# Side-chain changes in a nanobody against CyaY

The target was the iron donor protein CyaY from Alphaproteobacteria.

Target sequence: MGFKKGVQGVISLAMSTAPEKPPFDNFLEETFRFIQERLEEELGDTVEIDRTEDTLSIELEDGQHYYLSTMVIRESIGLSSPLSGRRTFYYDKEKNSWLSIRDNSDLYELLGEEFTTLCGATIRFD

Starting nanobody, numbered sequentially along the chain: QVQLQESGGGLVQPGGSLRLSCSASGSDVEDLVMGWYRQALGKQRELVANIFYKDRTRYIDSVKGRFTISRDNAKNMVYLQMNSLKPEDTAVYFCNAWDYSDDGFDDDGDYWGQGTQVTVSS

Backbone model:
């Protein structure tokens, strides 16, 4: 049972219920917090993470950087990956997944595969 | 360069329906990330709906179930069908096209129409 399921459950409640829903900004913040916590849990001090209101910066031991940023008006996440370049993800509520605008690839699957490749350990965001 | 022209706005009573149209030229709508945004007087522009790869769609919560985004690639048109309209839907509605690039910074094309007014008056 990963953070994705817990975050997904909270997100589903917030997105499906009325009368009062958390702003999408809260959902973006929770998504970044989930990613940060998962990486710190698996990688500890070998990764340096700096999170702000609208960015997540992840530095690996070899100096490679991942950057995630919010695109508030588009309700999307921008990713800059040293392996795969720039990608943008929107949230698909029916699938409870962050999906690439270009090819429907899943953000968490992409990050899991790339960090596993770069860090030599199985890292998953499920 | 992509050029967008909205039409179909107007005055309608609560509970009524309108269909907005967005005519695109300069690129095919099937190759772009298309969307509808709206801006109420004195407020920031907000997302309403997107249509993505393989016609996948996304809506903000306040319009889900009432609005439908669609496209007609042969006519190079994007539509927003708006049903069960409420006074809160009153805004200028903008068509947006985003020619996203995976391999560059700041080289994306981000194109907007001039907007069409929708007024829902009780």
């Amino acid at each position: 049972m990963g953070f994705k399921k817990g975050v997904q459950g909270v997100i589903s409640l917030a997105m499906s219920t009325a009368p009062e829903k958390p702003p999408f900004d809260n959902f973006l913040e929770e998504t970044f917090r989930f990613i940060q916590e998962r990486l710190e849990e698996e990688l500890g001090d070998t990764v340096e993470i700096d999170r702000t209101e609208d960015t997540l910066s992840i530095e690996l031991e070899d100096g490679q950087h991942y950057y995630l940023s919010t695109m508030v008006i588009r309700e999307s996440i921008g990713l800059s990956s040293p392996l795969s370049g720039r990608r943008t993800f929107y949230y698909d509520k029916e699938k409870n997944s962050w999906l690439s605008i270009r090819d429907n690839s899943d953000l968490y699957e992409l990050l899991g595969e790339e960090f596993t490749t770069l860090c030599g350990a199985t890292i998953r965001f499920d | 360069q992509v050029q967008l022209q909205e039409s179909g706005g107007g005055l309608v009573q609560p509970g009524g329906s309108l269909r907005l149209s967005c005519s695109a030229s300069g690129s095919d709508v099937e190759d772009l990330v298309m969307g509808w945004y709206r801006q109420a007087l004195g407020k920031q522009r907000e997302l309403v709906a997107n249509i993505f790869y393989k016609d996948r769609t996304r809506y903000i919560d306040s319009v889900k179930g009432r609005f439908t985004i669609s496209r007609d690639n042969a006519k190079n048109m994007v539509y927003l069908q708006m049903n069960s309209l409420k006074p809160e839907d009153t805004a200028v509605y903008f068509c947006n096209a985003w020619d996203y690039s995976d391999d560059g910074f700041d080289d994306d094309g981000d194109y907007w129409g001039q907007g069409t007014q929708v007024t829902v008056s009780s």

All structures and outcomes here were computed with a structural model and remain untested by experiment.

## Trp98Tyr

There was reason to expect that Trp98Tyr made binding much weaker than in the starting design, the first reference. In the binder's CDR3 loop, Trp98 had rested against target Met71, Arg74, Thr88 and Ile101. With tyrosine, the complex could not be modelled reliably. The smaller, more polar ring may have been unable to cover the same surface.

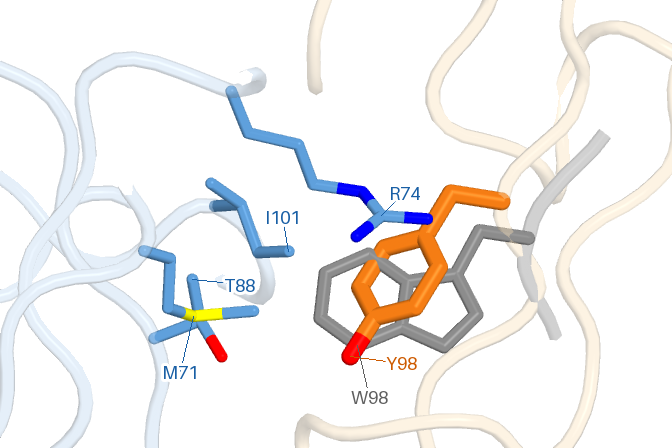
Trp98Tyr beside target Met71, Arg74, Thr88 and Ile101, with the old side chain gray, the new one orange and target residues blue. Each close-up shows one of several predicted models, with close polar atoms joined by dashes; only those that persist from model to model count as bonds in the text.

## Val33Ala

Predicted binding after Val33Ala was on par with that of the reference, which stayed in place. Val33, in CDR1, had leaned on target Ile101, whereas alanine only grazed it. This small hydrophobic contact apparently contributed little.

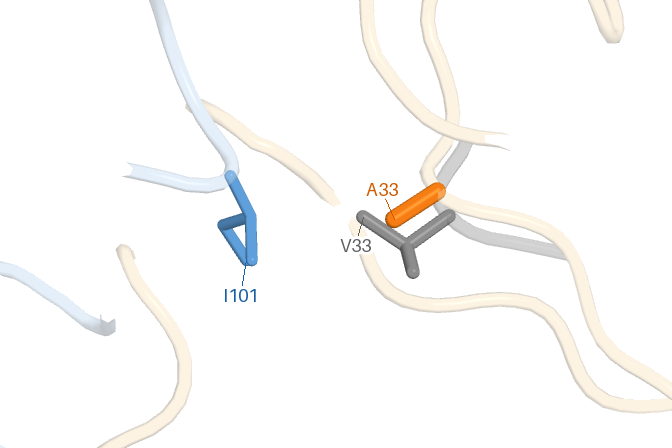
Val33Ala beside target Ile101.

## Ser101Asp

The modelled interaction of the Ser101Asp variant gained strength, and this variant became the reference. The CDR3 serine had made no lasting contact, while aspartate just reached target Arg86 and Arg102. The binder shifted, forming a salt bridge from its Asp102 to target Arg74 and hydrogen bonds from its Arg58 to target Ser76 and its Asp103 backbone to target Ser69. Binder Trp98 left target Met71. Negative charge near the arginines probably helped, although the firmer new contacts arose elsewhere.

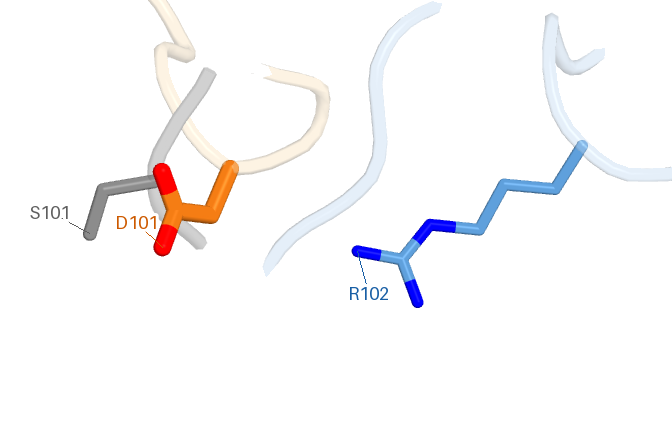
Ser101Asp near target Arg102, with the old binder laid onto the new pose.

## Asp101Gln

Under Asp101Gln, the interface was predicted to weaken, so aspartate stayed. Glutamine still brushed target Arg102 but no longer Arg86. As the binder moved, its Asp103 backbone lost the bond to target Ser69, and its Phe105 traded target Leu68 for Arg86. Glutamine is polar but neutral, which suggested that polarity could not replace the charge.

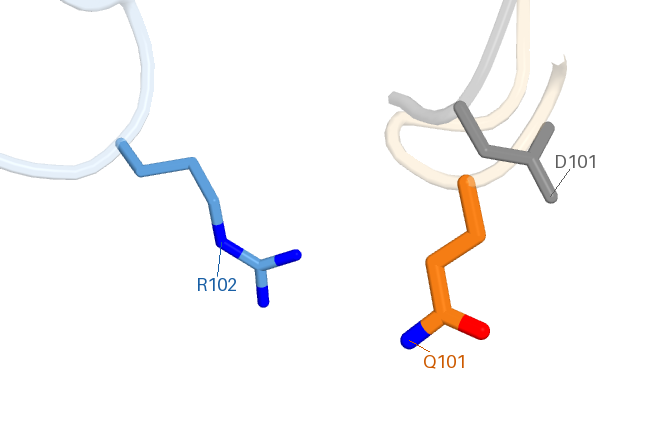
Asp101Gln near target Arg102.

## Phe52Val

Phe52Val was computed to be highly unfavorable for binding and was discarded. The phenylalanine, in CDR2, had lain against target Tyr90 and Ile101, a natural setting for an aromatic ring. Valine yielded no trustworthy arrangement of the complex, perhaps because a short, branched side chain could not replace that flat face.

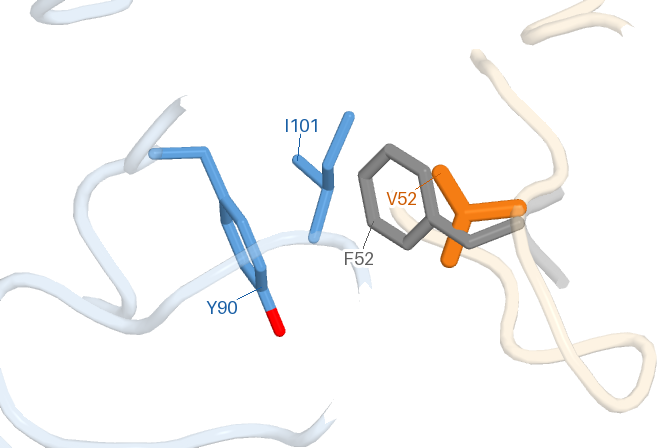
Phe52Val beside target Tyr90 and Ile101.

## Trp98Glu

There was reason to expect much weaker binding with Trp98Glu, and the reference stood. Glutamate formed a salt bridge with target Arg74 but gave up the tryptophan's packing on Thr88 and Ile101. In the shifted complex, binder Tyr37 engaged target Arg74, binder Asp102 lost its bridge to that arginine, and binder Leu47 left target Glu75. A complementary charge seemed a poor exchange for the broad indole ring.

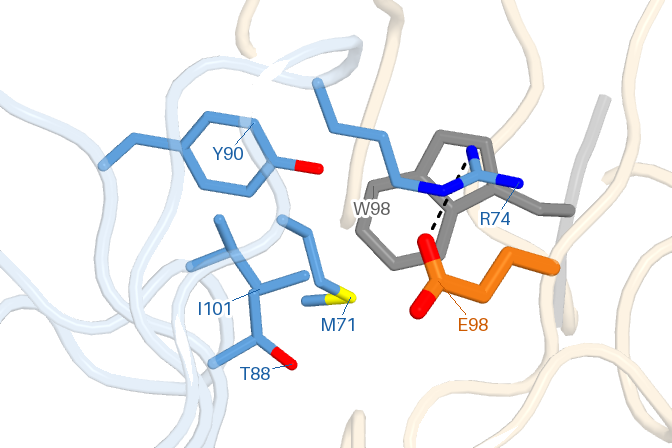
Trp98Glu among target Met71, Arg74, Thr88, Tyr90 and Ile101.

## Asp101Leu

Modelled binding after Asp101Leu was worse than that of the reference, and the change was dropped. Leucine made only a glancing contact with target Arg102. The binder moved, and the links to target Ser69, Arg74 and Ser76 that had arrived with Ser101Asp disappeared. Aspartate had now outperformed serine, glutamine and leucine, consistent with a preference for negative charge.

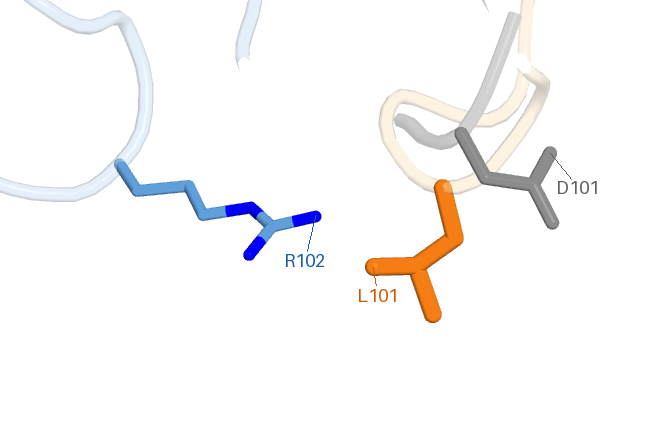
Asp101Leu near target Arg102.

## Tyr100Asp

The Tyr100Asp variant was predicted to gain a great deal of strength and became the reference, carrying Ser101Asp with it. The CDR3 tyrosine had packed against target Ile101 and Arg102. Aspartate kept the Ile101 contact, formed salt bridges with target Arg86 and Arg102, and hydrogen-bonded to Thr88, while its backbone bonded to Arg86. A compact carboxylate probably suited this site because it could satisfy the flanking arginines and a hydroxyl together.

The binder also resettled. Its Tyr37 bonded to the backbone of target Ile73, its Tyr53 met target Ile101, and its Asp103 replaced Asp102 in bridging to target Arg74. The bonds to target Ser69 and Ser76 vanished, so they were apparently dispensable.

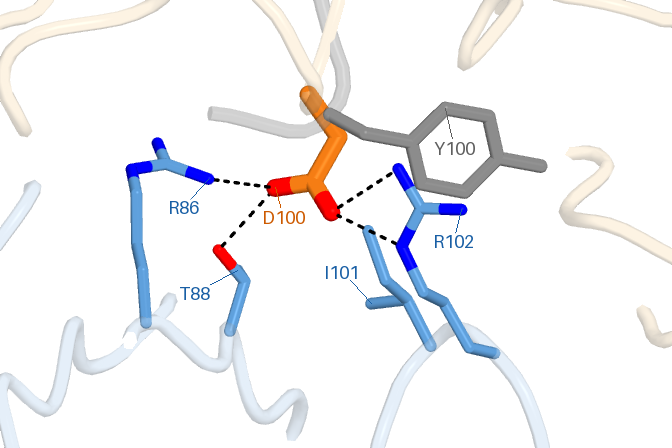
Tyr100Asp among target Arg86, Thr88, Ile101 and Arg102.

## Phe105Trp

Under Phe105Trp, the interface was expected to be neither stronger nor weaker, and phenylalanine was retained. This CDR3 ring had covered target Ser69, Met71, Gly78, Leu79, Arg86 and Arg87. Tryptophan kept all but Ser69 and added a hydrogen bond to target Thr88. However, binder Asp103 lost its bridge to target Arg74 and its backbone bond to Arg86. The patch seemed to accept either ring, with gains and losses roughly cancelling.

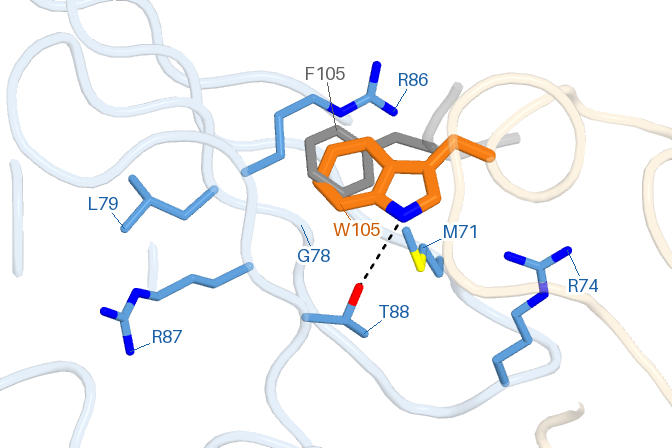
Phe105Trp among target Met71, Arg74, Gly78, Leu79, Arg86, Arg87 and Thr88.

## Trp98Leu

Trp98Leu was predicted to be very unfavorable for binding, leaving the reference unchanged. Leucine packed on target Arg74 but did not reach Thr88 or Ile101. The binder shifted, bringing its Val33 against target Ile101 while breaking the bond from its Tyr37 to target Ile73 and the bridge from its Asp103 to target Arg74. Hydrophobicity alone appeared insufficient without tryptophan's breadth.

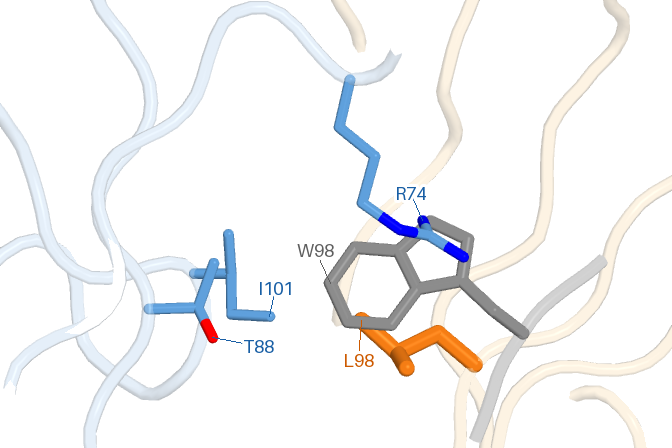
Trp98Leu beside target Arg74, Thr88 and Ile101.

## Trp98Gln

There was reason to expect that Trp98Gln weakened binding greatly, and it was set aside. Glutamine packed against and hydrogen-bonded to target Arg74, but it too left Thr88 and Ile101 uncovered, and binder Tyr37 again lost its bond to target Ile73. Aromatic, acidic, aliphatic and amide replacements had all fared badly, pointing to the size and shape of the indole as the likely requirement.

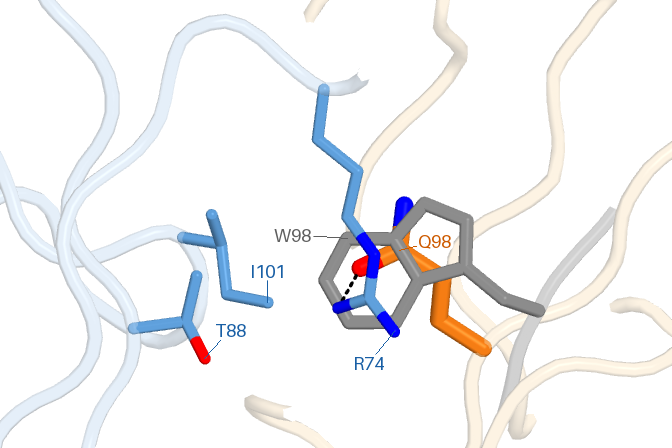
Trp98Gln beside target Arg74, Thr88 and Ile101.

## Arg58Thr

Computed binding after Arg58Thr was worse than that of the reference, so arginine remained. From CDR2, it had hydrogen-bonded to the backbone of target Arg74 and Glu75 while lying against Tyr90. Threonine preserved only the Tyr90 packing. It was presumably too short to reach the backbone carbonyls, which are good partners for a guanidinium group.

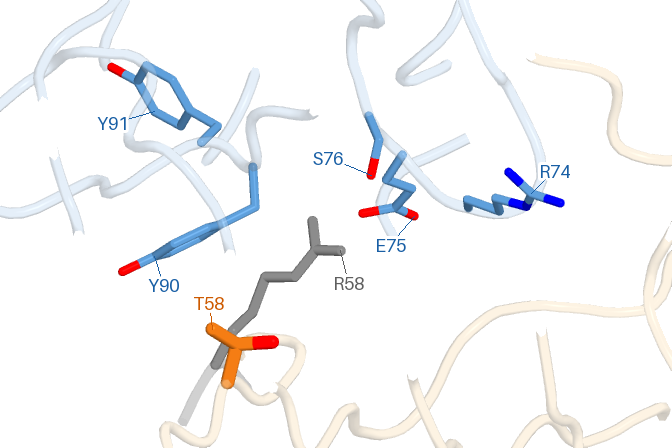
Arg58Thr near target Arg74, Glu75, Ser76, Tyr90 and Tyr91.

## Phe52Thr

The predicted interaction of the Phe52Thr variant lost strength against the reference, which was kept. Threonine still touched target Tyr90 and Ile101 and added a hydrogen bond to the Ile101 backbone. Binder Asn50 also engaged target Tyr90, although binder Trp98 slipped off target Thr88. The added polar bonds apparently did not make up for the missing ring.

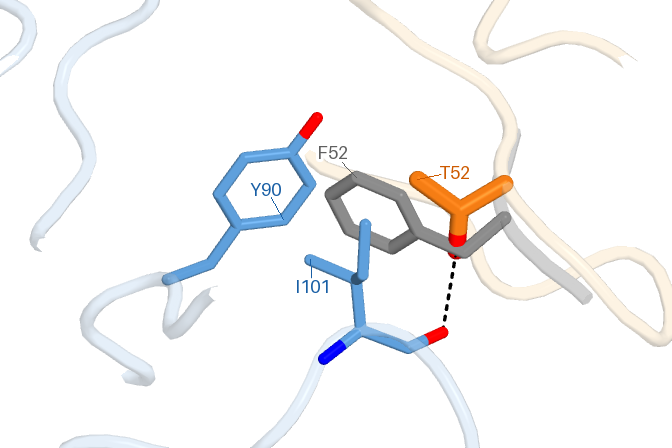
Phe52Thr beside target Tyr90 and Ile101.

## Phe105Asn

Under Phe105Asn, the modelled interface became weaker, and the change was not adopted. Asparagine held no stable contact with the patch around target Met71, Gly78 and Leu79. The binder moved, and its Asp103 and Asp106 released target Arg74. Tryptophan had lost those same links at no net cost, so the missing ring packing was the likelier cause.

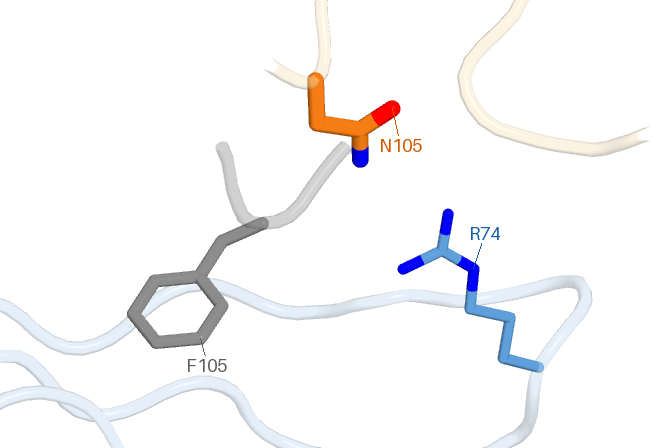
Phe105Asn near target Arg74, with the old binder laid onto the new pose.

## Asp100Leu

Asp100Leu was expected to be strongly unfavorable for binding, and aspartate stayed. Leucine packed on target Thr88 and Ile101, but the salt bridges to Arg86 and Arg102 and the hydrogen bonds to Arg86 and Thr88 were gone. The binder shifted, and its Asp103 lost target Arg74. Leucine resembles aspartate in shape, so this comparison, like that with tyrosine, suggested that the carboxylate itself mattered.

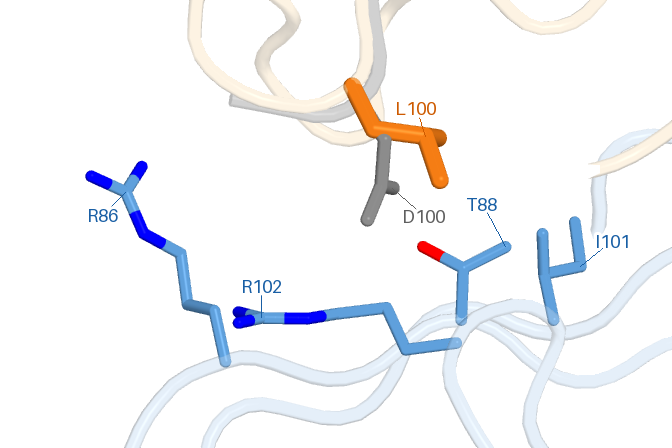
Asp100Leu among target Arg86, Thr88, Ile101 and Arg102.

## Asp103Pro

There was reason to expect that Asp103Pro left binding about the same, and the reference was retained. This CDR3 aspartate had formed salt bridges with target Arg74 and Arg86. Proline instead packed on Arg86 and bonded to Arg74 through its backbone, while binder Phe105 withdrew from target Met71, Gly78 and Leu79. The contacts did not explain why these losses cost so little.

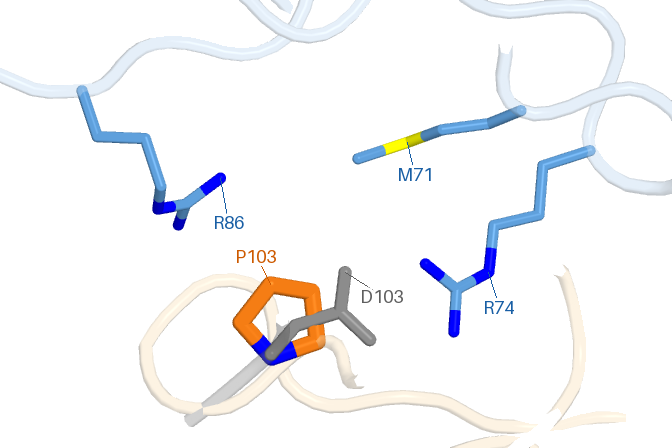
Asp103Pro near target Met71, Arg74 and Arg86.

## Phe52Met

Predicted binding after Phe52Met was far worse than that of the reference, and the change was rejected. Methionine still touched target Tyr90 and Ile101, but the binder shifted, and links from its Tyr37 to target Ile73, its Arg56 to target Asp103 and its Asp103 to target Arg74 were lost. Together with valine and threonine, this suggested that a rigid aromatic ring helped seat the binder.

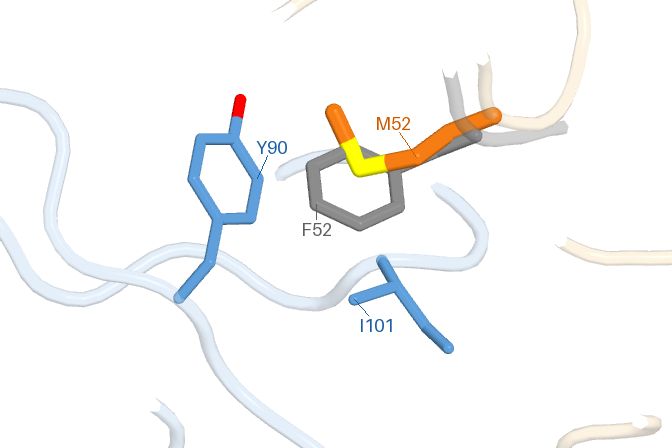
Phe52Met beside target Tyr90 and Ile101.

## The resulting design

The best design overall was Tyr100Asp/Ser101Asp. Its predicted binding was far better than that of the starting nanobody, and its interface was modelled with confidence. In this design, binder Asp101 formed a full salt bridge with target Arg102.

Final sequence: QVQLQESGGGLVQPGGSLRLSCSASGSDVEDLVMGWYRQALGKQRELVANIFYKDRTRYIDSVKGRFTISRDNAKNMVYLQMNSLKPEDTAVYFCNAWDDDDDGFDDDGDYWGQGTQVTVSS

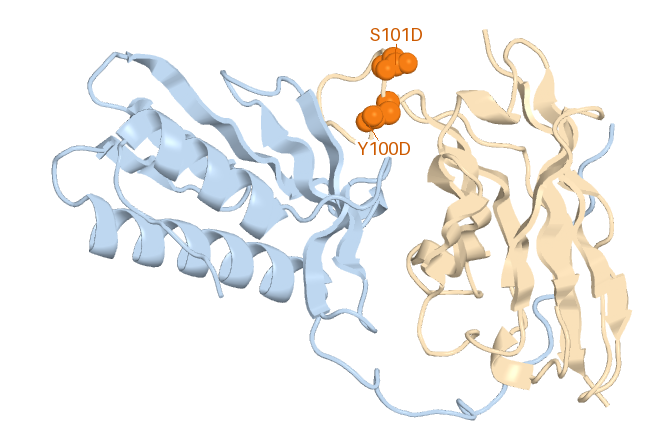
The whole final complex, with the target pale blue, the binder pale orange and the side chains that differ from the start as orange spheres.

## What this target wants from a binder

The predictions favored negative charge in CDR3 facing target Arg86 and Arg102. Aspartate mattered most at binder position 100, where it also bonded to target Thr88, and was preferred at position 101 as well.

They also favored aromatic rings on the neighbouring surfaces: tryptophan at binder position 98 across target Arg74, Thr88 and Ile101, phenylalanine at 52 against target Tyr90 and Ile101, and phenylalanine or tryptophan at 105 near target Met71, Gly78 and Leu79. Arginine at binder position 58 was preferred to threonine, probably for its reach to the target backbone at Arg74 and Glu75. Binder positions 33 and 103 tolerated alanine and proline, respectively, without benefit.

The changes to avoid, according to the model, were removing the charge at binder positions 100 or 101, shortening Arg58, and replacing those rings with smaller or nonaromatic side chains, even ones that offered a new hydrogen bond or salt bridge.